The target was a PIN domain-containing protein from the Parcubacteria group, with the sequence: MRALVDADFLVALAKEDDSNHQKALVKVAELKDATIFITPFTVSEAVTVLSYKVSQNAARALLTSLRQKNFIELPMDKATIEQADKIFLTRKERGVSWIDRFNAALVKSYRLDCILSFDKFYKKVGIPDLF

The starting design was a 70-residue helical minibinder, with the sequence: MDFEEFARAIRRIMEEHFGEEARLARSNPPELYAYLFFATLRVKGEFGLSDEETRELVLRYREVVREALR

The two are predicted to dock like this:
């Protein structure tokens, strides 16, 4: 299974009082034989949130964990960024961020199987979110 | 795999990959949870654990850590 990970999932794992903390832990247990893909945007967002909301030491721990070779970092591909820009500028739906559209574009372009995220947007555009 | 074996494997993986900061994190849940994603994936793979086994063990690990900090 080839999965893209979103920042909200990482924050939920690392922040005990997150409403999705237990759901995230359960999902990690279900990632048998998974290849986990991550982006620099997701790393920076998750680490920044932990630094601000939890502690600097928790953020440092998350960063060093995400830099392990078990995670495949996808590049900030100019073509995918431009695709997300184009979609974002033509859509009027409130509550779908640029990052959501960028992640959806990556799942499609890299033919990934699912996304680890609690955002209901992904299921609406045909991307399994495993929840 | 019984829980004590799982807990030992988690601690070993954390120390092997992250050193003393991970050892110190074992008594500090916010830092522990930040390592737990990586450690759980590695232990599951190394010991060939099922999804159900891993879920039960990681949830129990969380509860033991929470109880130790009360």
């Amino acid at each position: 299974m080839r999965a893209l990970v979103d920042a909200d999932f990482l924050v939920a794992l690392a922040k005990e009082d997150d409403s999705n903390h237990q759901k995230a832990l359960v999902k990690v247990a279900e990632l048998k034989d998974a290849t986990i893909f991550i982006t620099p945007f997701t790393v920076s967002e998750a680490v920044t949130v932990l630094s601000y909301k939890v502690s600097q030491n928790a953020a440092r721990a998350l960063l060093t964990s995400l830099r392990q070779k078990n995670f495949i970092e996808l590049p900030m591909d100019k073509a995918t960024i431009e695709q997300a820009d184009k979609i974002f500028l033509t859509r009027k739906e409130r509550g779908v961020s640029w990052i959501d559209r960028f992640n959806a574009a990556l799942v499609k372009s890299y033919r990934l199987d699912c996304i680890l995220s609690f955002d209901k947007f992904y299921k609406k555009v045909g991307i399994p979110d495993l929840f | 795999m019984d829980f004590e074996e799982f807990a030992r494997a988690i601690r070993r993986i954390m120390e092997e990959h992250f050193g003393e900061e991970a050892r110190l994190a074992r008594s500090n849940p916010p830092e522990l949870y930040a390592y737990l994603f990586f450690a759980t994936l590695r232990v599951k793979g190394e010991f060939g654990l099922s999804d159900e086994e891993t879920r039960e063990l990681v949830l129990r690990y969380r509860e033991v850590v929470r109880e130790a900090l009360r």

The site centred on a hydrophobic patch formed by target L10, L13, V28, L31 and F71. Target E16, H21 and the helical surface around L25 lay on one side, and target N57, R60, A61 and S65 on the other. Binder helix 3 covered the centre, flanked by helix 4 on the first side and helices 1 and 2 on the second.

All structures and binding effects described here were computed rather than measured. Each variant was built on and compared with the template, the best design at that point. Substitutions always refer to the binder, and target residues are marked as such.

Variant 1 introduced L36V/F38K in helix 3, where L36 had grazed target L25 and F38 had rested against target Q68 and N70. The pair was predicted to be damaging and was discarded. No reliable binding pose emerged. Replacing an aromatic ring with a charge beside the hydrophobic patch was a plausible cause, although L36V may have contributed.

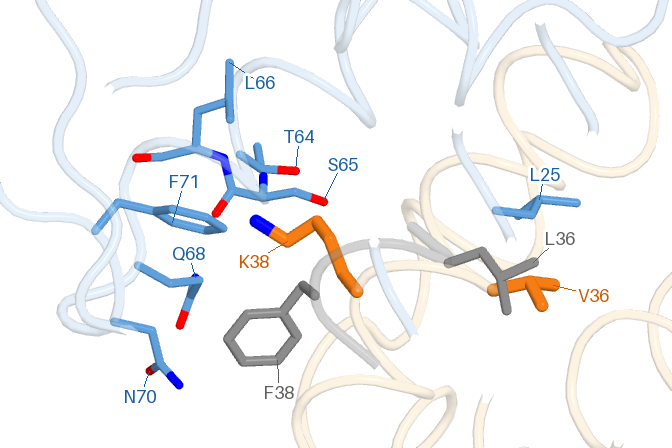
F38K and L36V are overlaid on the template's pose near target L25, Q68, N70 and F71, with old side chains gray, new ones orange and target residues blue. Dashes in these pictures mark polar contacts in a single prediction; a bond that most other predictions lack is treated as absent in the text.

Variant 2, E21Q/F37L, replaced a helix 2 glutamate that formed a salt bridge with target R60 and a helix 3 phenylalanine seated among target L10, L13, V28 and F71. It was predicted to be tolerated, and the template was retained. Q21 only skimmed the target, while L37 kept target V28 and F71 but no longer reached L10 or L13. Leucine may have covered enough of the patch to substitute for the ring.

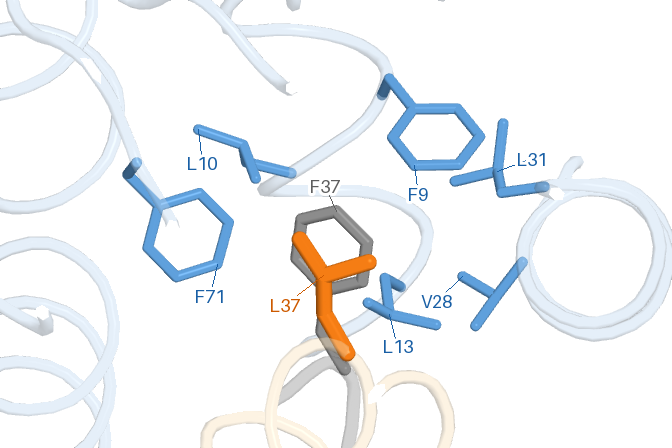
F37L is shown among target L10, L13, V28 and F71.

Variant 3 combined E31A/R55K. In helix 3, E31 had hydrogen-bonded to target N57, and in helix 4, R55 had lain against target V26. The combination was predicted to be advantageous and became the template. A31 contacted target A61, K55 preserved the contact with target V26, and binder E21 traded its salt bridge for contact with target T64. A small nonpolar residue may have fitted the neighbouring target helix more easily than glutamate, but neither substitution was tested alone.

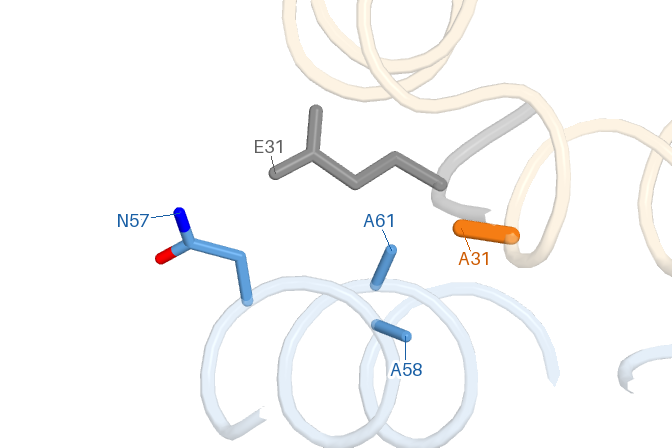
E31A is shown beside target N57, A58 and A61.

Variant 4 placed P30G/Y33R near the start of helix 3. P30 had touched target V54, and Y33 had contacted target H21 and hydrogen-bonded to target E16. This variant was predicted to be strongly damaging and was dropped. It could not be placed reliably on the target. Glycine may have loosened the helix in this background, or the arginine may have been repelled by binder R62, which also faced target H21.

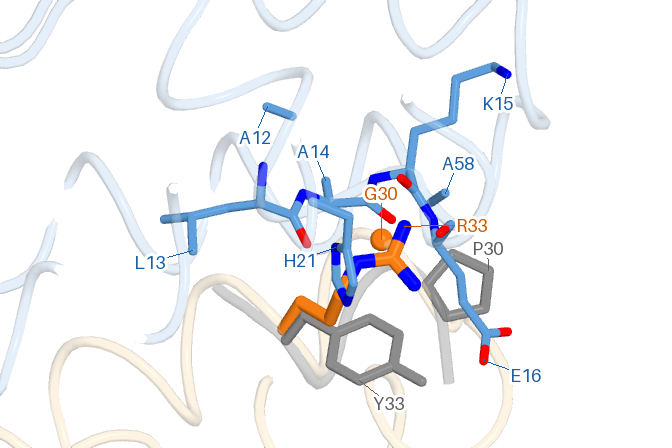
Y33R and P30G are overlaid on the template's pose near target A14, E16, H21 and A58.

Variant 5, P29G/Y33R, changed the same tyrosine beside target E16 and H21, together with a helix 3 proline that had no persistent target contact. It was predicted to be strongly damaging, leaving the template unchanged. Again, no dependable pose was obtained. The shared Y33R suggested that arginine was poorly accommodated among these particular binder neighbours, although both variants also exchanged a rigid proline for a flexible glycine.

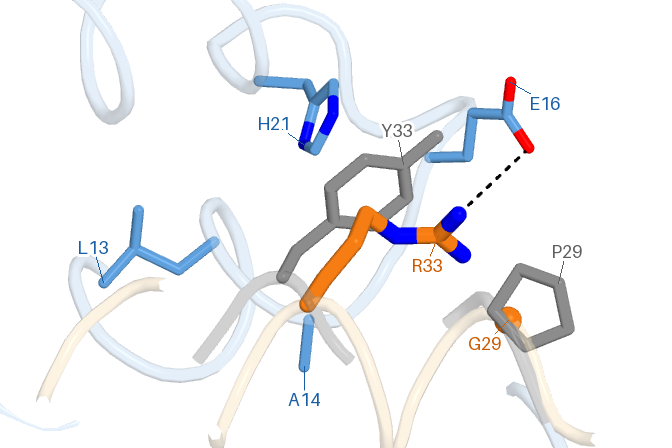
Y33R and P29G are shown with target L13, A14, E16 and H21.

Variant 6 carried E21A/F38P, at positions that then contacted target T64 and F71, respectively. The substitutions were predicted to be damaging and were not kept. A21 still touched target T64, and P38 reached target N70 and F71, so these contacts did not explain the result. Proline lacks a backbone amide hydrogen and probably strained the middle of helix 3.

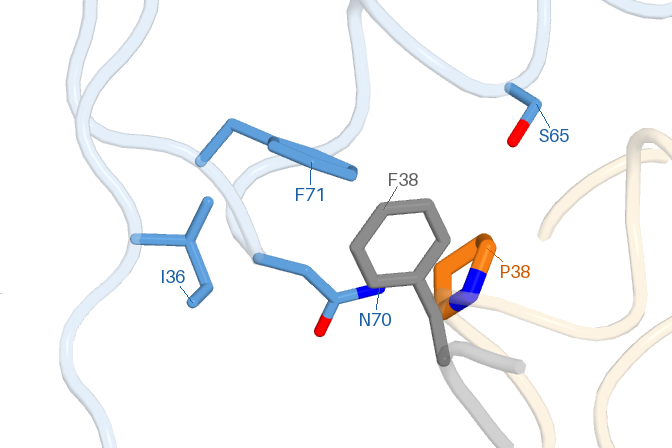
F38P is shown near target I36, S65, N70 and F71.

Variant 7 introduced M14A/N28D/G45K. Neither M14 in helix 1 nor G45 in helix 3 had engaged the target consistently, and the loop residue N28 had only brushed target N57 and A58. The set was predicted to be damaging and was rejected. D28 gained a hydrogen bond to target N57, but binder R42 lost one to target N70. A14 and K45 made no lasting target contact, so any cost from them may have arisen within the binder's own fold.

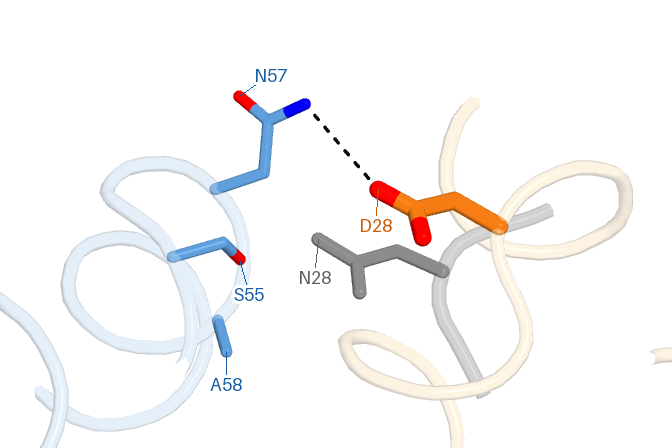
N28D is shown beside target S55, N57 and A58.

Variant 8, N28D/T40V, paired the same loop substitution near target N57 with a change to a helix 3 threonine that lay against target V28. Predicted to be advantageous, it became the template. D28 again hydrogen-bonded to target N57, V40 stayed on target V28, and binder E21 recovered its salt bridge with target R60. Valine replaces threonine's hydroxyl with a methyl group, which probably suited the nonpolar partner. The contrast with variant 7 suggested that N28D had not caused the earlier penalty, without establishing a benefit of its own.

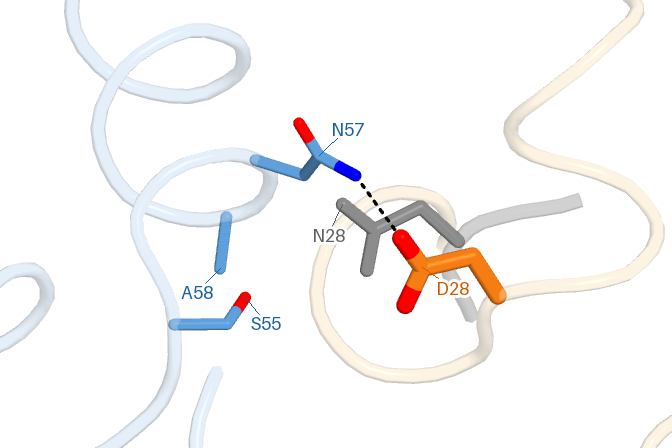
N28D is shown with target S55, N57 and A58.

Variant 9 made the substitutions Y33F/L41E in helix 3. Y33 had contacted target A14, E16, H21 and L25, with a hydrogen bond to E16, and L41 had covered target V28 and L31. The pair was predicted to be damaging and was set aside. F33 lost the hydrogen bond and the contact with target L25, while E41 made only glancing contacts. Either removing the hydroxyl or putting a carboxylate beside hydrophobic residues could account for the outcome.

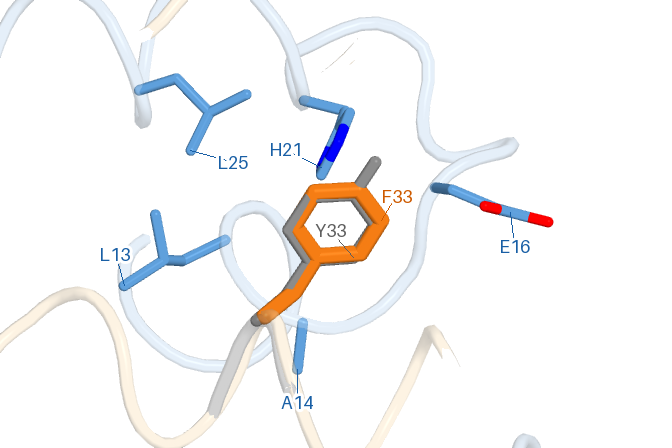
Y33F is shown among target A14, E16, H21 and L25.

Variant 10 combined A34L/R66Q. In helix 3, A34 had sat against target A61 and L62 with a backbone hydrogen bond to target S65, and in helix 4, R66 had formed a salt bridge with target E16. The changes were predicted to be tolerated but were not adopted. L34 reached target A14, A58 and A61, and Q66 hydrogen-bonded to target E16. The site apparently had room for leucine, and the new contacts may have offset those lost.

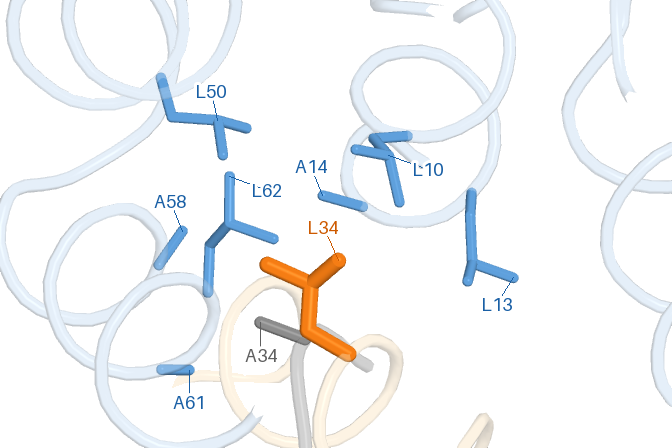
A34L is shown among target A14, A58, A61 and L62.

Variant 11, Y33R/R62A, replaced the tyrosine bonded to target E16 and a helix 4 arginine that lay across target H21 and L25. It was predicted to be advantageous, and both substitutions entered the template. R33 formed a salt bridge with target E16 and touched target A14, while A62 retained target L25. Removing R62 may have relieved crowding or repulsion around the new arginine, which would explain the contrast with variants 4 and 5. However, this variant also kept both prolines and carried N28D/T40V, so the cause was not isolated.

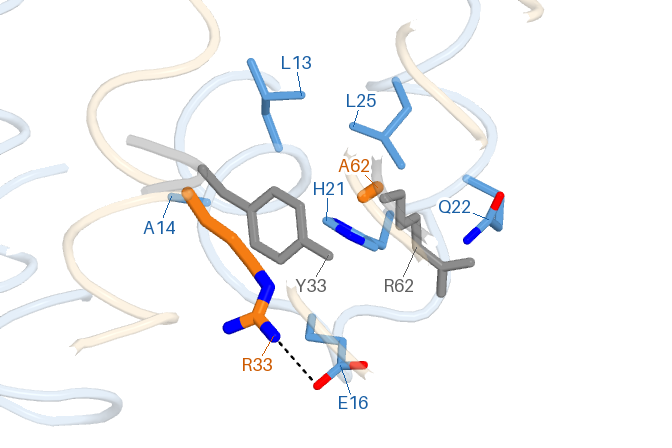
Y33R and R62A are shown with target A14, E16, H21 and L25.

Variant 12 carried D28E/K44I. The loop aspartate had hydrogen-bonded to target N57, and K44 in helix 3 to the backbone of target A29 and L31. This pair was predicted to be damaging and was discarded. E28 kept the bond to target N57, whereas I44 leaned on target K32 without the lysine's hydrogen bonds. Losing an amine able to reach backbone carbonyls was the likelier cause, though the longer acid could have contributed.

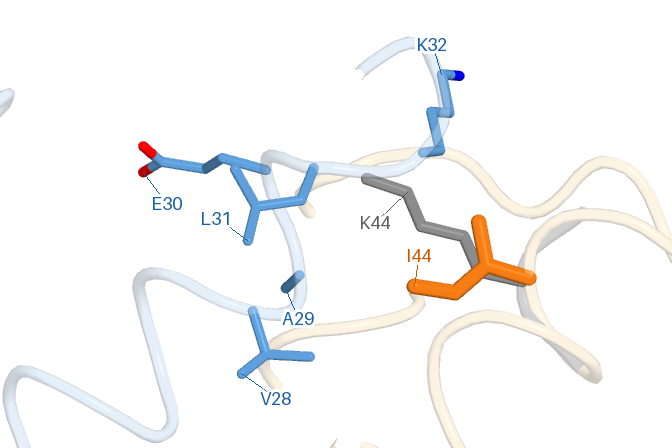
K44I is shown beside target A29, L31 and K32.

Variant 13 introduced R33A/R42K in helix 3, where R33 had contacted target A14 and paired with target E16, and R42 had only grazed target N70. The variant was predicted to be strongly damaging and was rejected. K42 remained marginal, and A33 retained only target A14. Binder R66 also lost its salt bridge, so target E16 was deprived of both arginine partners, which probably accounted for the large penalty.

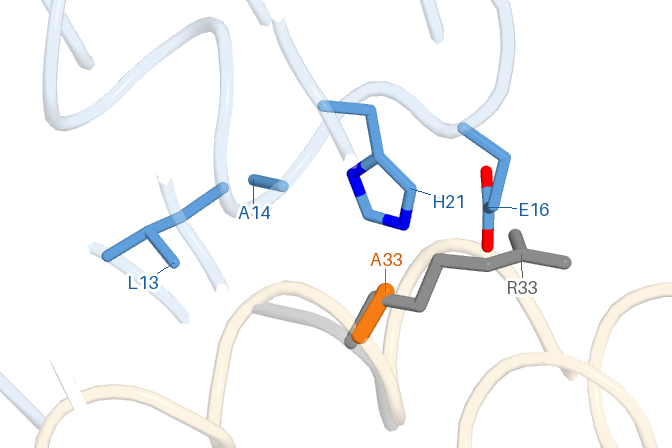
R33A is shown near target L13, A14, E16 and H21.

Variant 14, E21A/E56R, removed the glutamate paired with target R60 and reversed a helix 4 charge that had no regular target contact. It was predicted to be tolerated, and the template stood. Neither new residue engaged the target, although binder D51 gained a salt bridge with target K32. Together with variant 2, this suggested that the bridge to target R60 contributed little, perhaps because it was exposed to water.

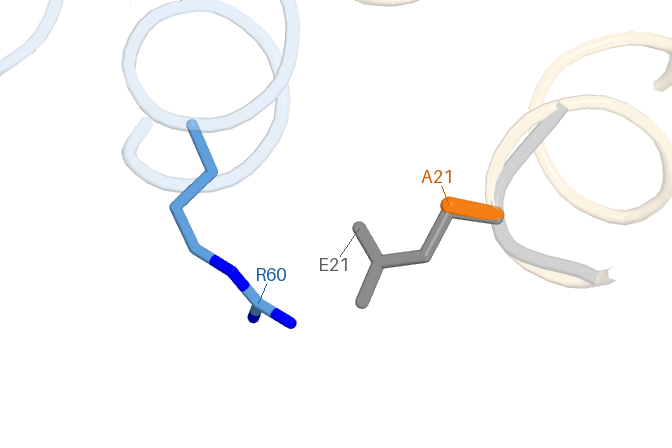
E21A is shown with target R60.

Variant 15 combined F38P/Y61F. F38 had rested on target Q68, N70 and F71, while Y61 in helix 4 had no stable target contact. Predicted to be damaging, the pair was not carried forward. P38 contacted target S65, N70 and F71, but binder F18 lost target T64 and S65. As in variant 6, distortion of helix 3 by proline was a reasonable inference, although F38P was never tested alone.

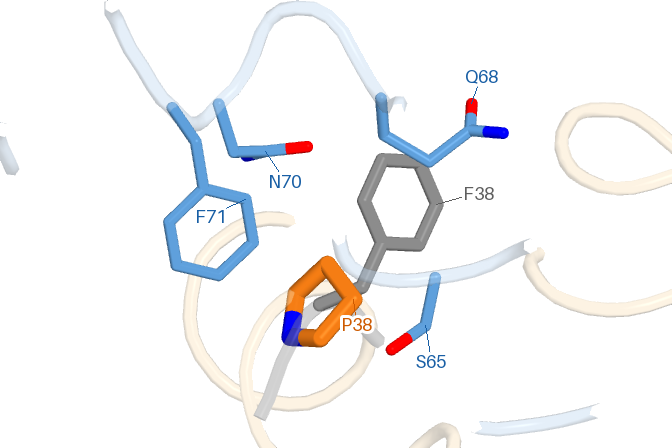
F38P is shown among target S65, Q68, N70 and F71.

Variant 16 introduced P30G/F47Y/L69F. In helix 3, P30 had lain against target V54 and F47 had no consistent target contact, while L69 in helix 4 had brushed target E16. The set was predicted to be advantageous and was adopted. The new residues made little or no target contact, but binder D28 gained a hydrogen bond to target S55 and binder F37 reached target V5. Glycine may have let the loop and helix settle differently, in a background unlike that of variant 4, although the two aromatic substitutions could also have acted through the fold.

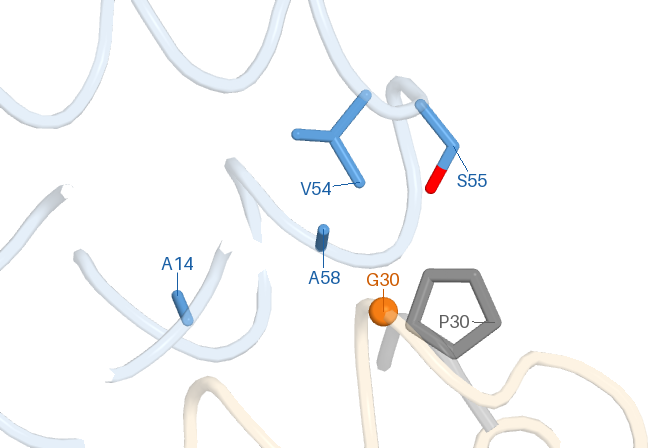
P30G is shown near target A14, V54, S55 and A58.

Variant 16 was the best design overall. It carried N28D/P30G/E31A/Y33R/T40V/F47Y/R55K/R62A/L69F, a set predicted to be strongly advantageous relative to the start, and its interface was modelled with confidence. Its sequence was: MDFEEFARAIRRIMEEHFGEEARLARSDPGALRAYLFFAVLRVKGEYGLSDEETKELVLRYAEVVREAFR

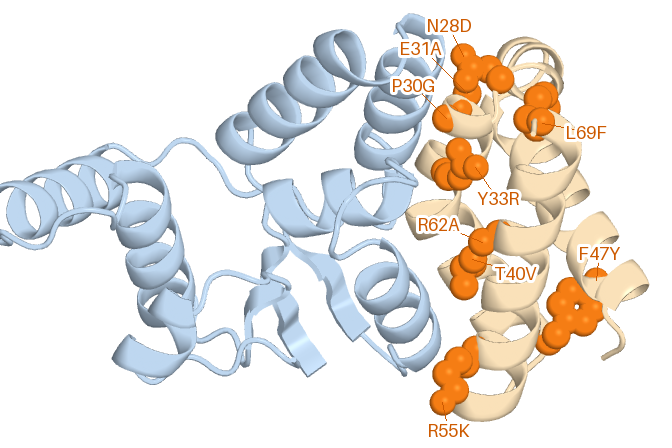
The whole final complex is shown with the target pale blue, the binder pale orange and the side chains that differ from the start as orange spheres.

Overall, the predictions favoured a hydrophobic face on binder helix 3, with F37 in the central patch, F38 against target Q68, N70 and F71, and V40 and L41 over target V28. Leucine was tolerated at binder positions 34 and 37. Helix 4 extended this surface through K55, V58, L59 and A62 against target L25 and V26. At the edges, the preferred designs gave target E16 a polar partner at binder position 33, best an arginine accompanied by alanine at 62, with arginine or glutamine at 66. They also kept binder K44 bonded to the target backbone, and placed binder D28 and the small G30 and A31 near the target segment from V54 to A58. The salt bridge to target R60 appeared dispensable.

The predictions disfavoured variants with proline or lysine at binder position 38, glutamate at 41, a side chain unable to hydrogen-bond at 33 or 44, or R33 alongside R62 and a glycine at 29 or 30. Because every variant carried several substitutions, these preferences are inferences from combinations.